Researcher: The target is a GIY-YIG nuclease family protein from Chitinophagaceae. The site spans beta strands and neighbouring helices and loops, and the binder is a nanobody, numbered sequentially.

Target: MPHYVYILQSLSTGRYYAGETADVSVRLSKHNSRSTTSTRYGVPWRVIHVILCETKKIALQLEKQIKKRGISRWLFDQGVAS

Starting binder: DVQLQESGGGLVQAGGSLRLSCAASGSISSFFEVGWWRQAPGKEREFVARINRYGNTKLADSVKGRFTISIDSAENTLALQMNRLKPEDTAVYYCFALNVRLYWGQGTQVTVSS

Folding the sequences together gives this model.
């Protein structure tokens, strides 16, 4: 079952958020409805990066990797302009 | 809506090569990630290769050293070069493009005869 790792950037604060989901559009809508405590104060958010993973296990491992490195540093490693 | 069209499939002898192409109705560089999955008869679709908009690639272990994924920006196409093909590579190959939605092509058949 495919799963996604996604990275958001707050349009209001410039902060990053990383997560995993089965459906990026649904998850983004939940973040932007202020229903998620960790992202409520940075609304609105936009998606700046998405990775398709073969399994949820792979997506969770990658998300952990990104968070351990630091989201902004990881994005810099990938060549993503901030 | 994004439309993807694969081409380049066919019948090839084991040890041979094929190059698959995927044309997109929109700019390929606008997607976060593009790539290939494949599905053999009676099996679930499996990952083959991906490339993101920044040039980072990943290939499945089963195809590393044999397959190469690339983007031709001038032609706006995604390519999969498949070398040293094996009968177990026989499958329908689907290109995909990913922004906040996942788009799939219709698939192209690759058949590798022994």
């Amino acid at each position: 079952m495919p799963h996604y790792v996604y990275i958001l950037q707050s349009l209001s604060t410039g902060r990053y958020y990383a997560g995993e989901t089965a459906d990026v559009s649904v998850r983004l809508s939940k973040h932007n409805s202020r229903s998620t405590t960790s992202t409520r104060y940075g609304v609105p958010w936009r998606v700046i990066h998405v990775i398709l993973c073969e399994t949820k296990k792979i997506a969770l491992q990658l998300e952990k990797q990104i968070k351990k490195r630091g989201i902004s540093r990881w994005l810099f490693d990938q060549g993503v302009a901030s | 809506d994004v439309q993807l069209q694969e081409s380049g499939g066919g019948l090839v002898q084991a040890g041979g090569s094929l190059r698959l192409s995927c044309a997109a109705s929109g700019s390929i560089s606008s997607f976060f990630e593009v790539g290939w999955w494949r599905q053999a008869p009676g099996k679930e679709r499996e990952f083959v290769a991906r490339i993101n908009r920044y040039g980072n690639t990943k290939l499945a272990d089963s195809v590393k050293g044999r397959f190469t994924i690339s983007i031709d920006s001038a032609e706006n196409t995604l390519a999969l070069q498949m070398n040293r093909l094996k009968p177990e590579d026989t499958a329908v190959y689907y290109c995909f493009a990913l922004n906040v939605r996942l788009y799939w092509g219709q698939g192209t058949q690759v058949t590798v005869s022994s």

Modeller: The structures and outcomes all come from computer prediction, not from measurement.

Researcher: The first round is L98M in CDR3, where leucine rests against target Tyr4, Val50, Ile51 and Leu52. Is the variant predicted to bind more tightly than the parent sequence, the best design so far?

Modeller: No, far less tightly, and it has no reliable pose. Leucine's compact branch probably fits this hydrophobic patch better than flexible methionine.

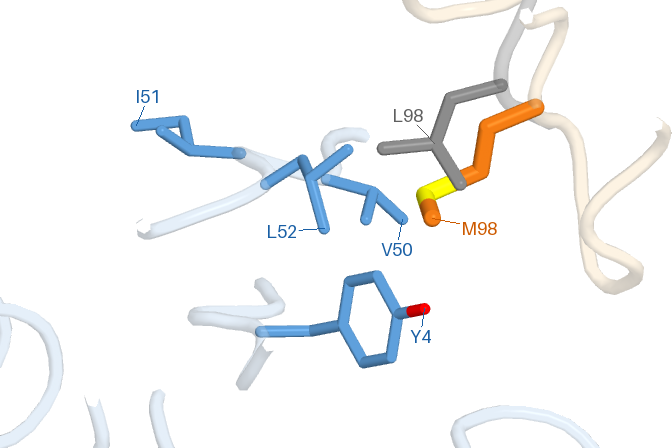
L98M beside target Tyr4, Val50, Ile51 and Leu52, with the old side chain gray, the new one orange and target residues blue. In every panel, a dashed line is a polar contact in that particular model; the description keeps to bonds found in a majority of the models.

Researcher: In CDR1, Glu33 touches target Ile51 and hydrogen-bonds to the Leu52 backbone. Does E33W give better predicted affinity?

Modeller: No, much poorer, and the placement becomes uncertain. The bulky indole may be unable to preserve that bond.

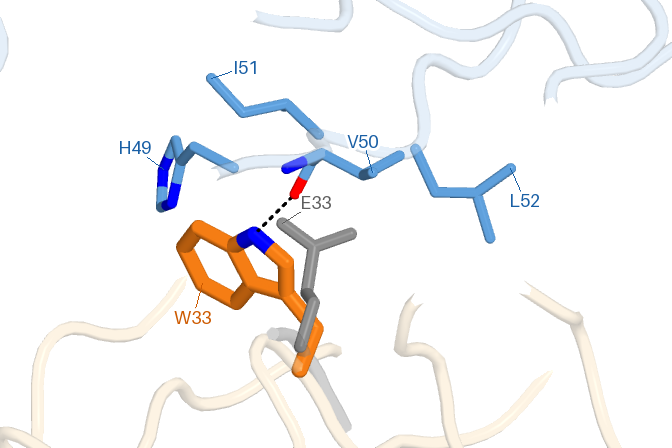
E33W with target His49, Val50, Ile51 and Leu52.

Researcher: Suppose L102M replaces the CDR3 leucine that meets target Tyr4 and Leu52. Is the binder expected to be poorer?

Modeller: Yes, poorer, with no dependable pose. As at binder position 98, shape seems to matter beyond hydrophobicity.

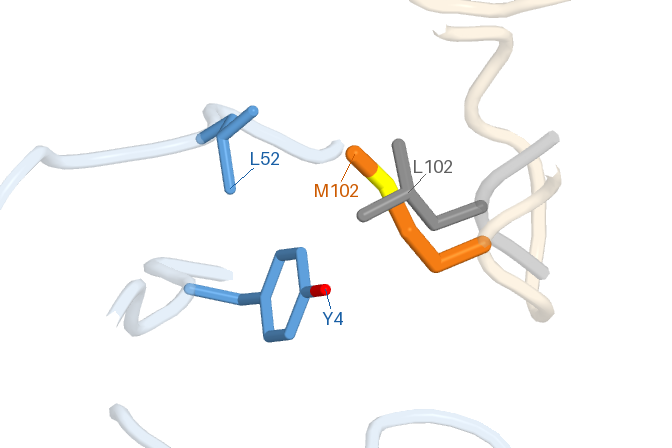
L102M with target Tyr4 and Leu52.

Researcher: Phe32 in CDR1 lies along target Val47, Ile48, His49 and Val50. Is F32W modelled as binding more tightly?

Modeller: No, far less tightly. Its pose is unresolved, but the larger ring may not fit against this strand.

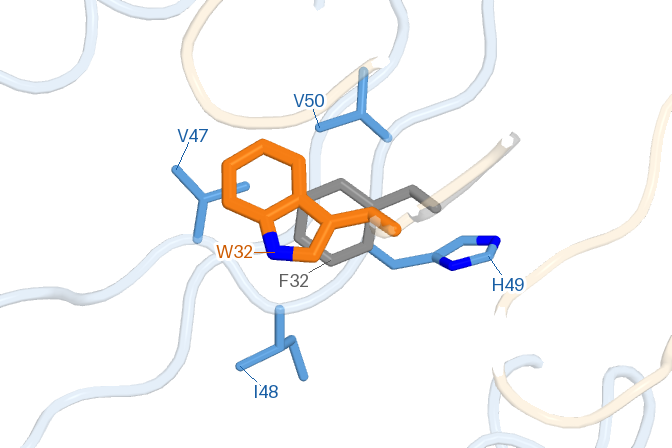
F32W with target Val47 through Val50.

Researcher: Does F32V, replacing the same ring on that strand, improve predicted affinity?

Modeller: No, it is much poorer, without a trustworthy pose. Valine is probably too short to cover those residues.

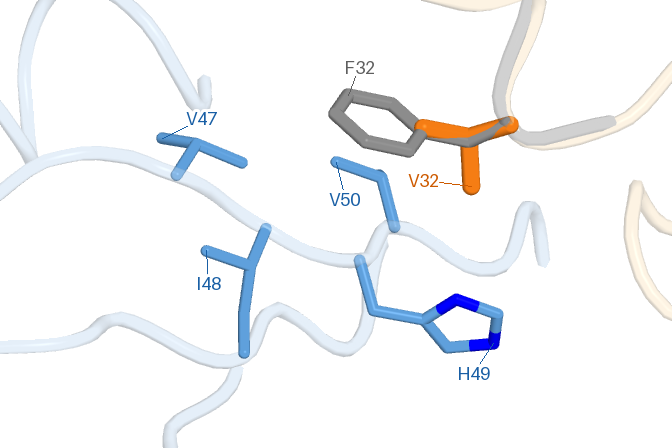
F32V laid onto the parent's pose, with target Val47 through Val50.

Researcher: Suppose L98R replaces the leucine on target Tyr4, Val50, Ile51 and Leu52. Does predicted binding suffer?

Modeller: Yes, severely, and no clear pose emerges. Burying a charge among these side chains is likely costly.

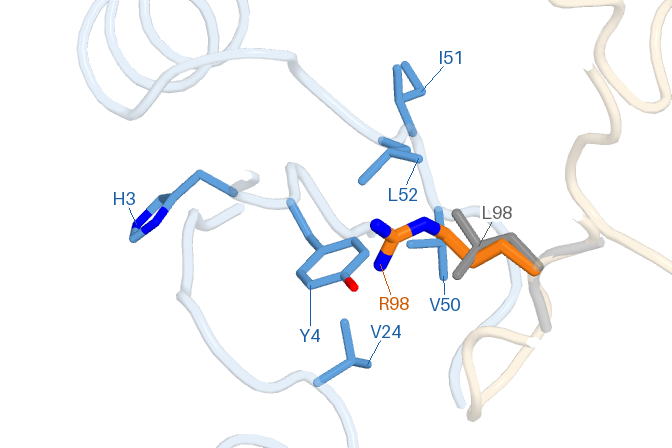
L98R laid onto the parent's pose, with target His3, Tyr4, Val24 and Val50 through Leu52.

Researcher: Val100 in CDR3 contacts target Val24 and Val47. Is V100M expected to bind more tightly?

Modeller: Yes, more tightly, so it joins the parent sequence. Methionine keeps both contacts and adds target Ser25, suggesting room for a longer nonpolar chain beside the helix.

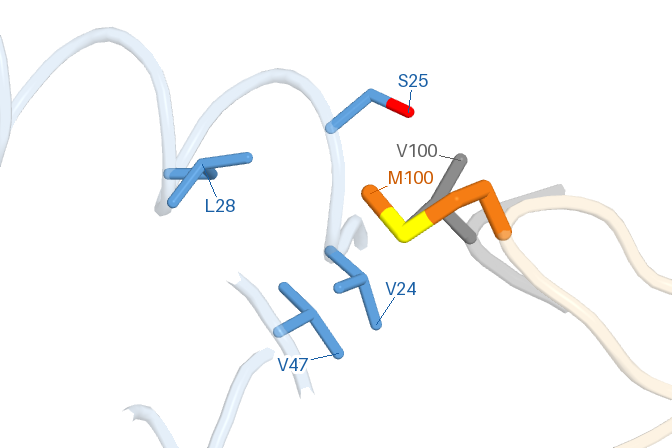
V100M with target Val24, Ser25, Leu28 and Val47.

Researcher: Asn52 in CDR2 hydrogen-bonds to the backbone of target Gln78. Does N52D give better computed affinity?

Modeller: Yes, better, and it is carried forward. Asp52 and binder Tyr54 now touch target His49, and binder Asn56 takes over the bond to Gln78, though binder Trp104 leaves target Leu52. The carboxylate may suit the histidine and help settle the loop.

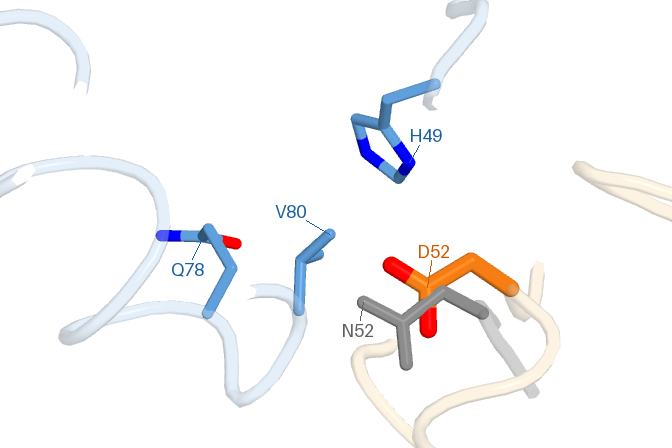
N52D with target His49, Gln78 and Val80.

Researcher: Suppose F32W is made in this updated parent, where Phe32 still covers target Val47 through Val50. Is the binder predicted to be poorer?

Modeller: Yes, far poorer, again without a reliable pose. The improvements elsewhere apparently make no room for tryptophan.

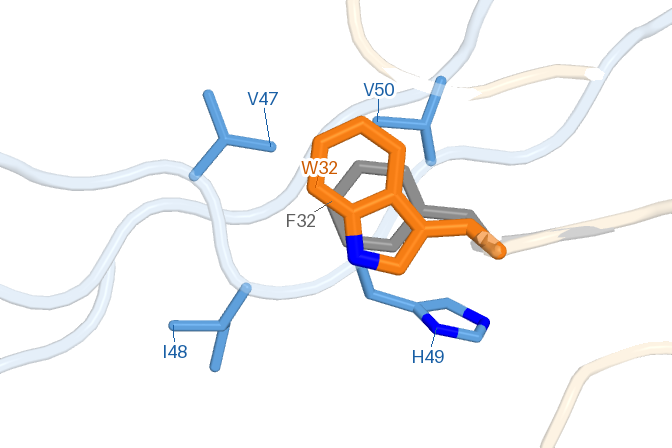
F32W with target Val47 through Val50.

Researcher: Is F32S, at that same strand contact, predicted to bind more tightly?

Modeller: No, far less tightly, and its placement is unclear. Small, polar serine presumably cannot supply the ring's broad packing surface.

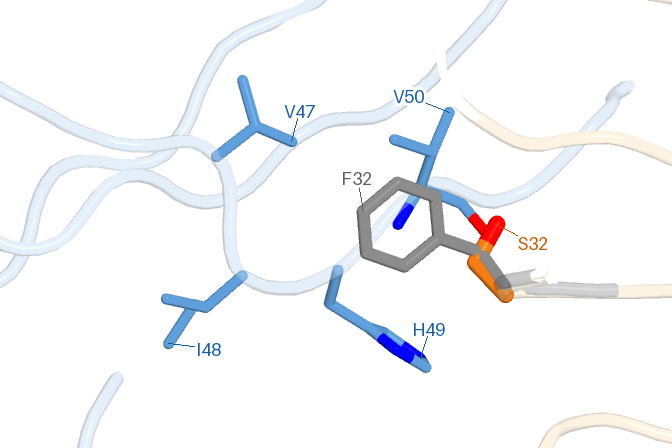
F32S laid onto the parent's pose, with target Val47 through Val50.

Researcher: Tyr54 in CDR2 sits against target His49, Gly79 and Val80. Does Y54F give better modelled affinity?

Modeller: No, about equal, so tyrosine stays. Phenylalanine keeps His49 and Val80 and trades Gly79 for Gln78. The hydroxyl seems dispensable.

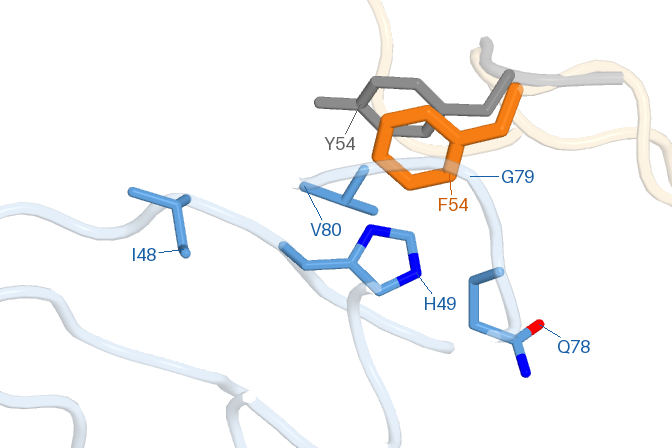
Y54F with target Ile48, His49 and Gln78 through Val80.

Researcher: Suppose E33Q replaces the glutamate that touches target Ile51 and bonds to the Leu52 backbone. Does predicted binding weaken?

Modeller: No, it strengthens, and the replacement is kept. Glutamine retains both interactions and also packs against Leu52. Binder Arg50 now touches Ile51, bonds to the Leu52 backbone and forms a salt bridge with target Glu54, while binder Phe47 loses its backbone bond to Glu54. Removing the negative charge may free Arg50 to engage the target.

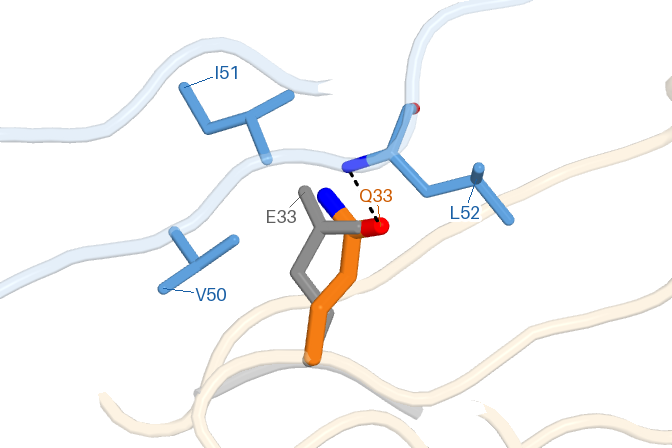
E33Q with target Val50, Ile51 and Leu52.

Researcher: Binder Met100 contacts target Val24, Ser25 and Val47. Is M100H expected to bind more tightly?

Modeller: No, far less tightly. Histidine keeps only Val47. Its rigid, polar ring probably suits the helix surface poorly.

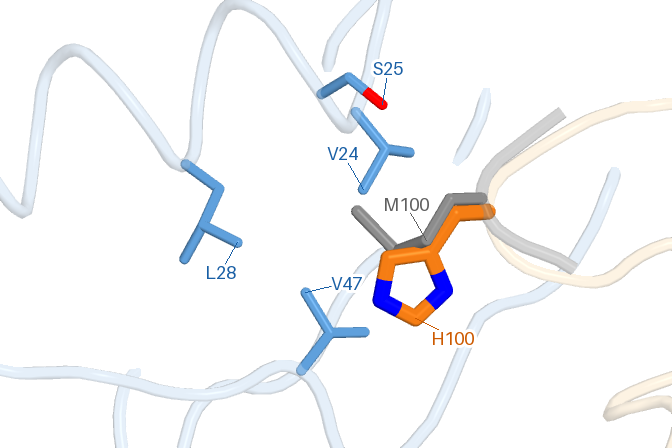
M100H with target Val24, Ser25, Leu28 and Val47.

Researcher: Does M100T, replacing the methionine in that same spot, improve predicted affinity?

Modeller: No, it is poorer. Threonine touches both target valines and hydrogen-bonds to Ser25, but binder Arg50 loses target Ile51. The new bonds apparently do not make up for methionine's nonpolar reach.

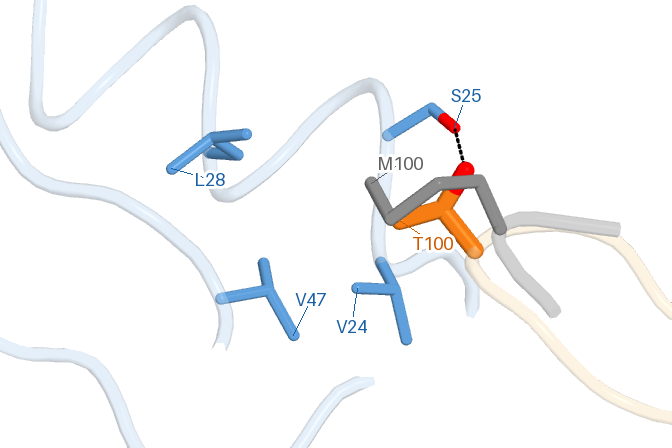
M100T with target Val24, Ser25, Leu28 and Val47.

Researcher: Suppose F32Y adds a hydroxyl to the ring lying along target Val47 through Val50. Is the binder expected to be poorer?

Modeller: Yes, poorer. Tyrosine keeps that packing and bonds to the Val47 backbone, while binder Arg50 loses target Ile51. The contacts don't clearly explain the drop, though fitting the hydroxyl may shift the binder.

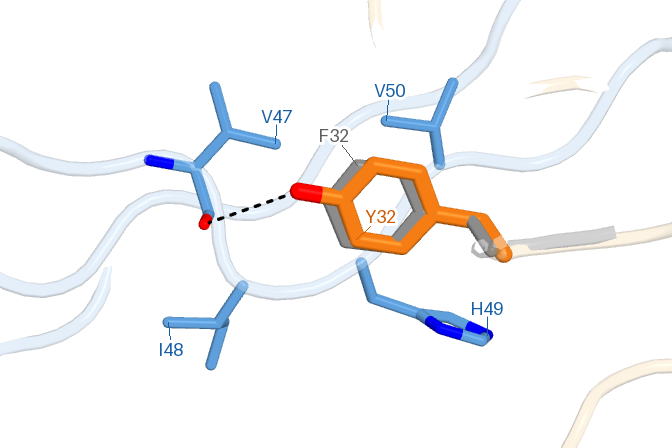
F32Y with target Val47 through Val50.

Researcher: Is Y54S, replacing the ring against target His49, Gly79 and Val80, modelled as binding more tightly?

Modeller: No, less tightly. Serine bonds to the Gly79 backbone but gives up the packing. Binder Arg50 loses its links to target Leu52 and Glu54, and binder Asn56 loses a bond to target Gln78. Since phenylalanine is tolerated, the ring probably steadies CDR2.

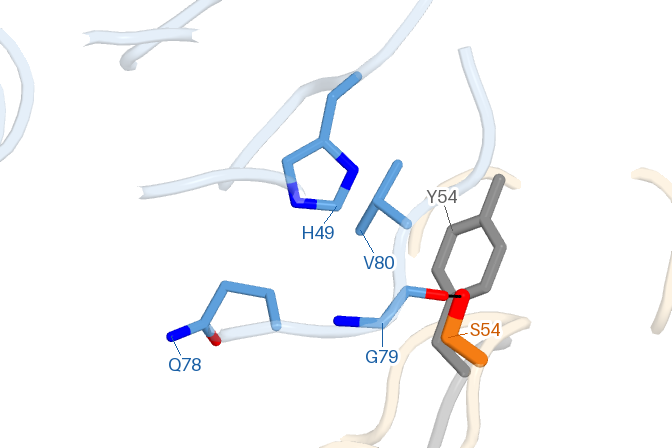
Y54S with target His49 and Gln78 through Val80.

Researcher: Asn56 in CDR2 nestles against target Gln78, hydrogen-bonding to its backbone and side chain. Does N56E give better predicted affinity?

Modeller: No, much poorer. Glutamate only grazes target Asp77 and Gln78. Binder Met100 gains target Leu28, but binder Gln33 and Arg50 lose target Ile51, and Arg50 its bond to Leu52. Glutamate lacks the amide's hydrogen-bond donor, and Asp77 may repel it.

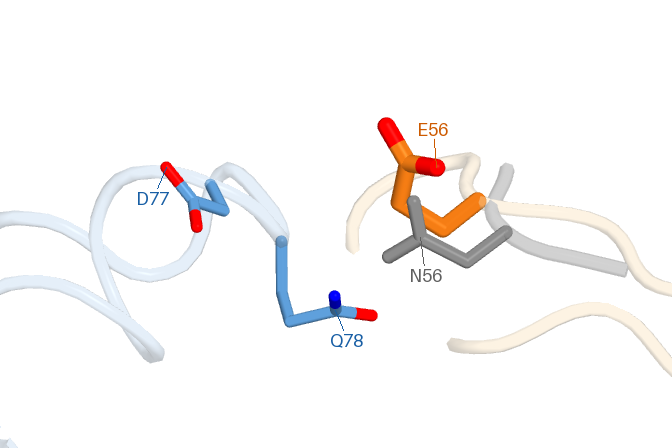
N56E with target Asp77 and Gln78.

Researcher: Suppose D52S replaces the aspartate against target His49. Does predicted binding suffer?

Modeller: Yes, greatly. Serine hardly reaches His49, and binder Arg50 loses its contacts with target Ile51, Leu52 and Glu54. Aspartate's length and charge may help organize CDR2.

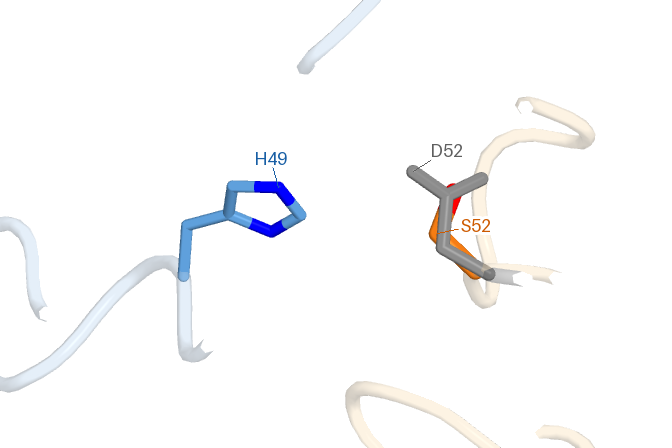
D52S with target His49.

Researcher: Which design is best overall?

Modeller: The one carrying V100M, N52D and E33Q. It is predicted to bind far better than the starting design, with a confidently modelled interface.

Final binder: DVQLQESGGGLVQAGGSLRLSCAASGSISSFFQVGWWRQAPGKEREFVARIDRYGNTKLADSVKGRFTISIDSAENTLALQMNRLKPEDTAVYYCFALNMRLYWGQGTQVTVSS

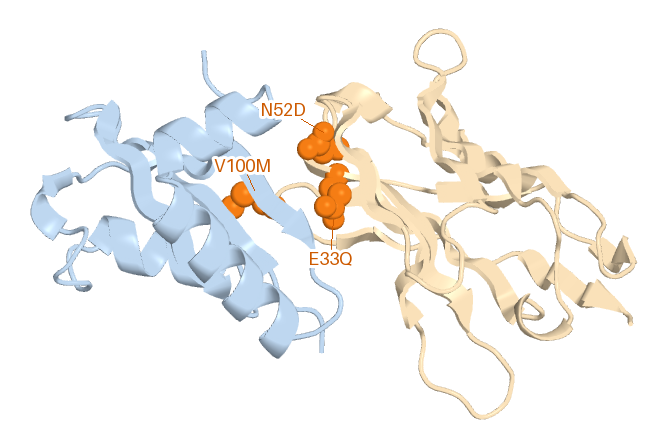
The final complex, with the target pale blue, the binder pale orange and the changed side chains as orange spheres.

Researcher: What does this target want from a binder?

Modeller: The predictions favor closely fitted hydrophobic packing around target Tyr4 and Val47 through Leu52, supplied by binder Phe32, Leu98 and Leu102, with Met100 reaching the helix at target Val24 and Ser25. Binder Trp37 and Phe96 also cover target Leu52, though no round varies them.

Around that core, they favor a neutral amide at binder position 33 for the target Leu52 backbone, aspartate at 52 and an aromatic ring at 54 beside target His49, and asparagine at 56 for target Gln78. Binder Arg50 and Lys58 pair with target Glu54.

They disfavor resizing Phe32, methionine for either leucine, bulk at 33, charge at 98, an acid at 56 and serine at 52. They also disfavor trading good packing for hydrogen bonds, as with threonine at 100 or serine at 54.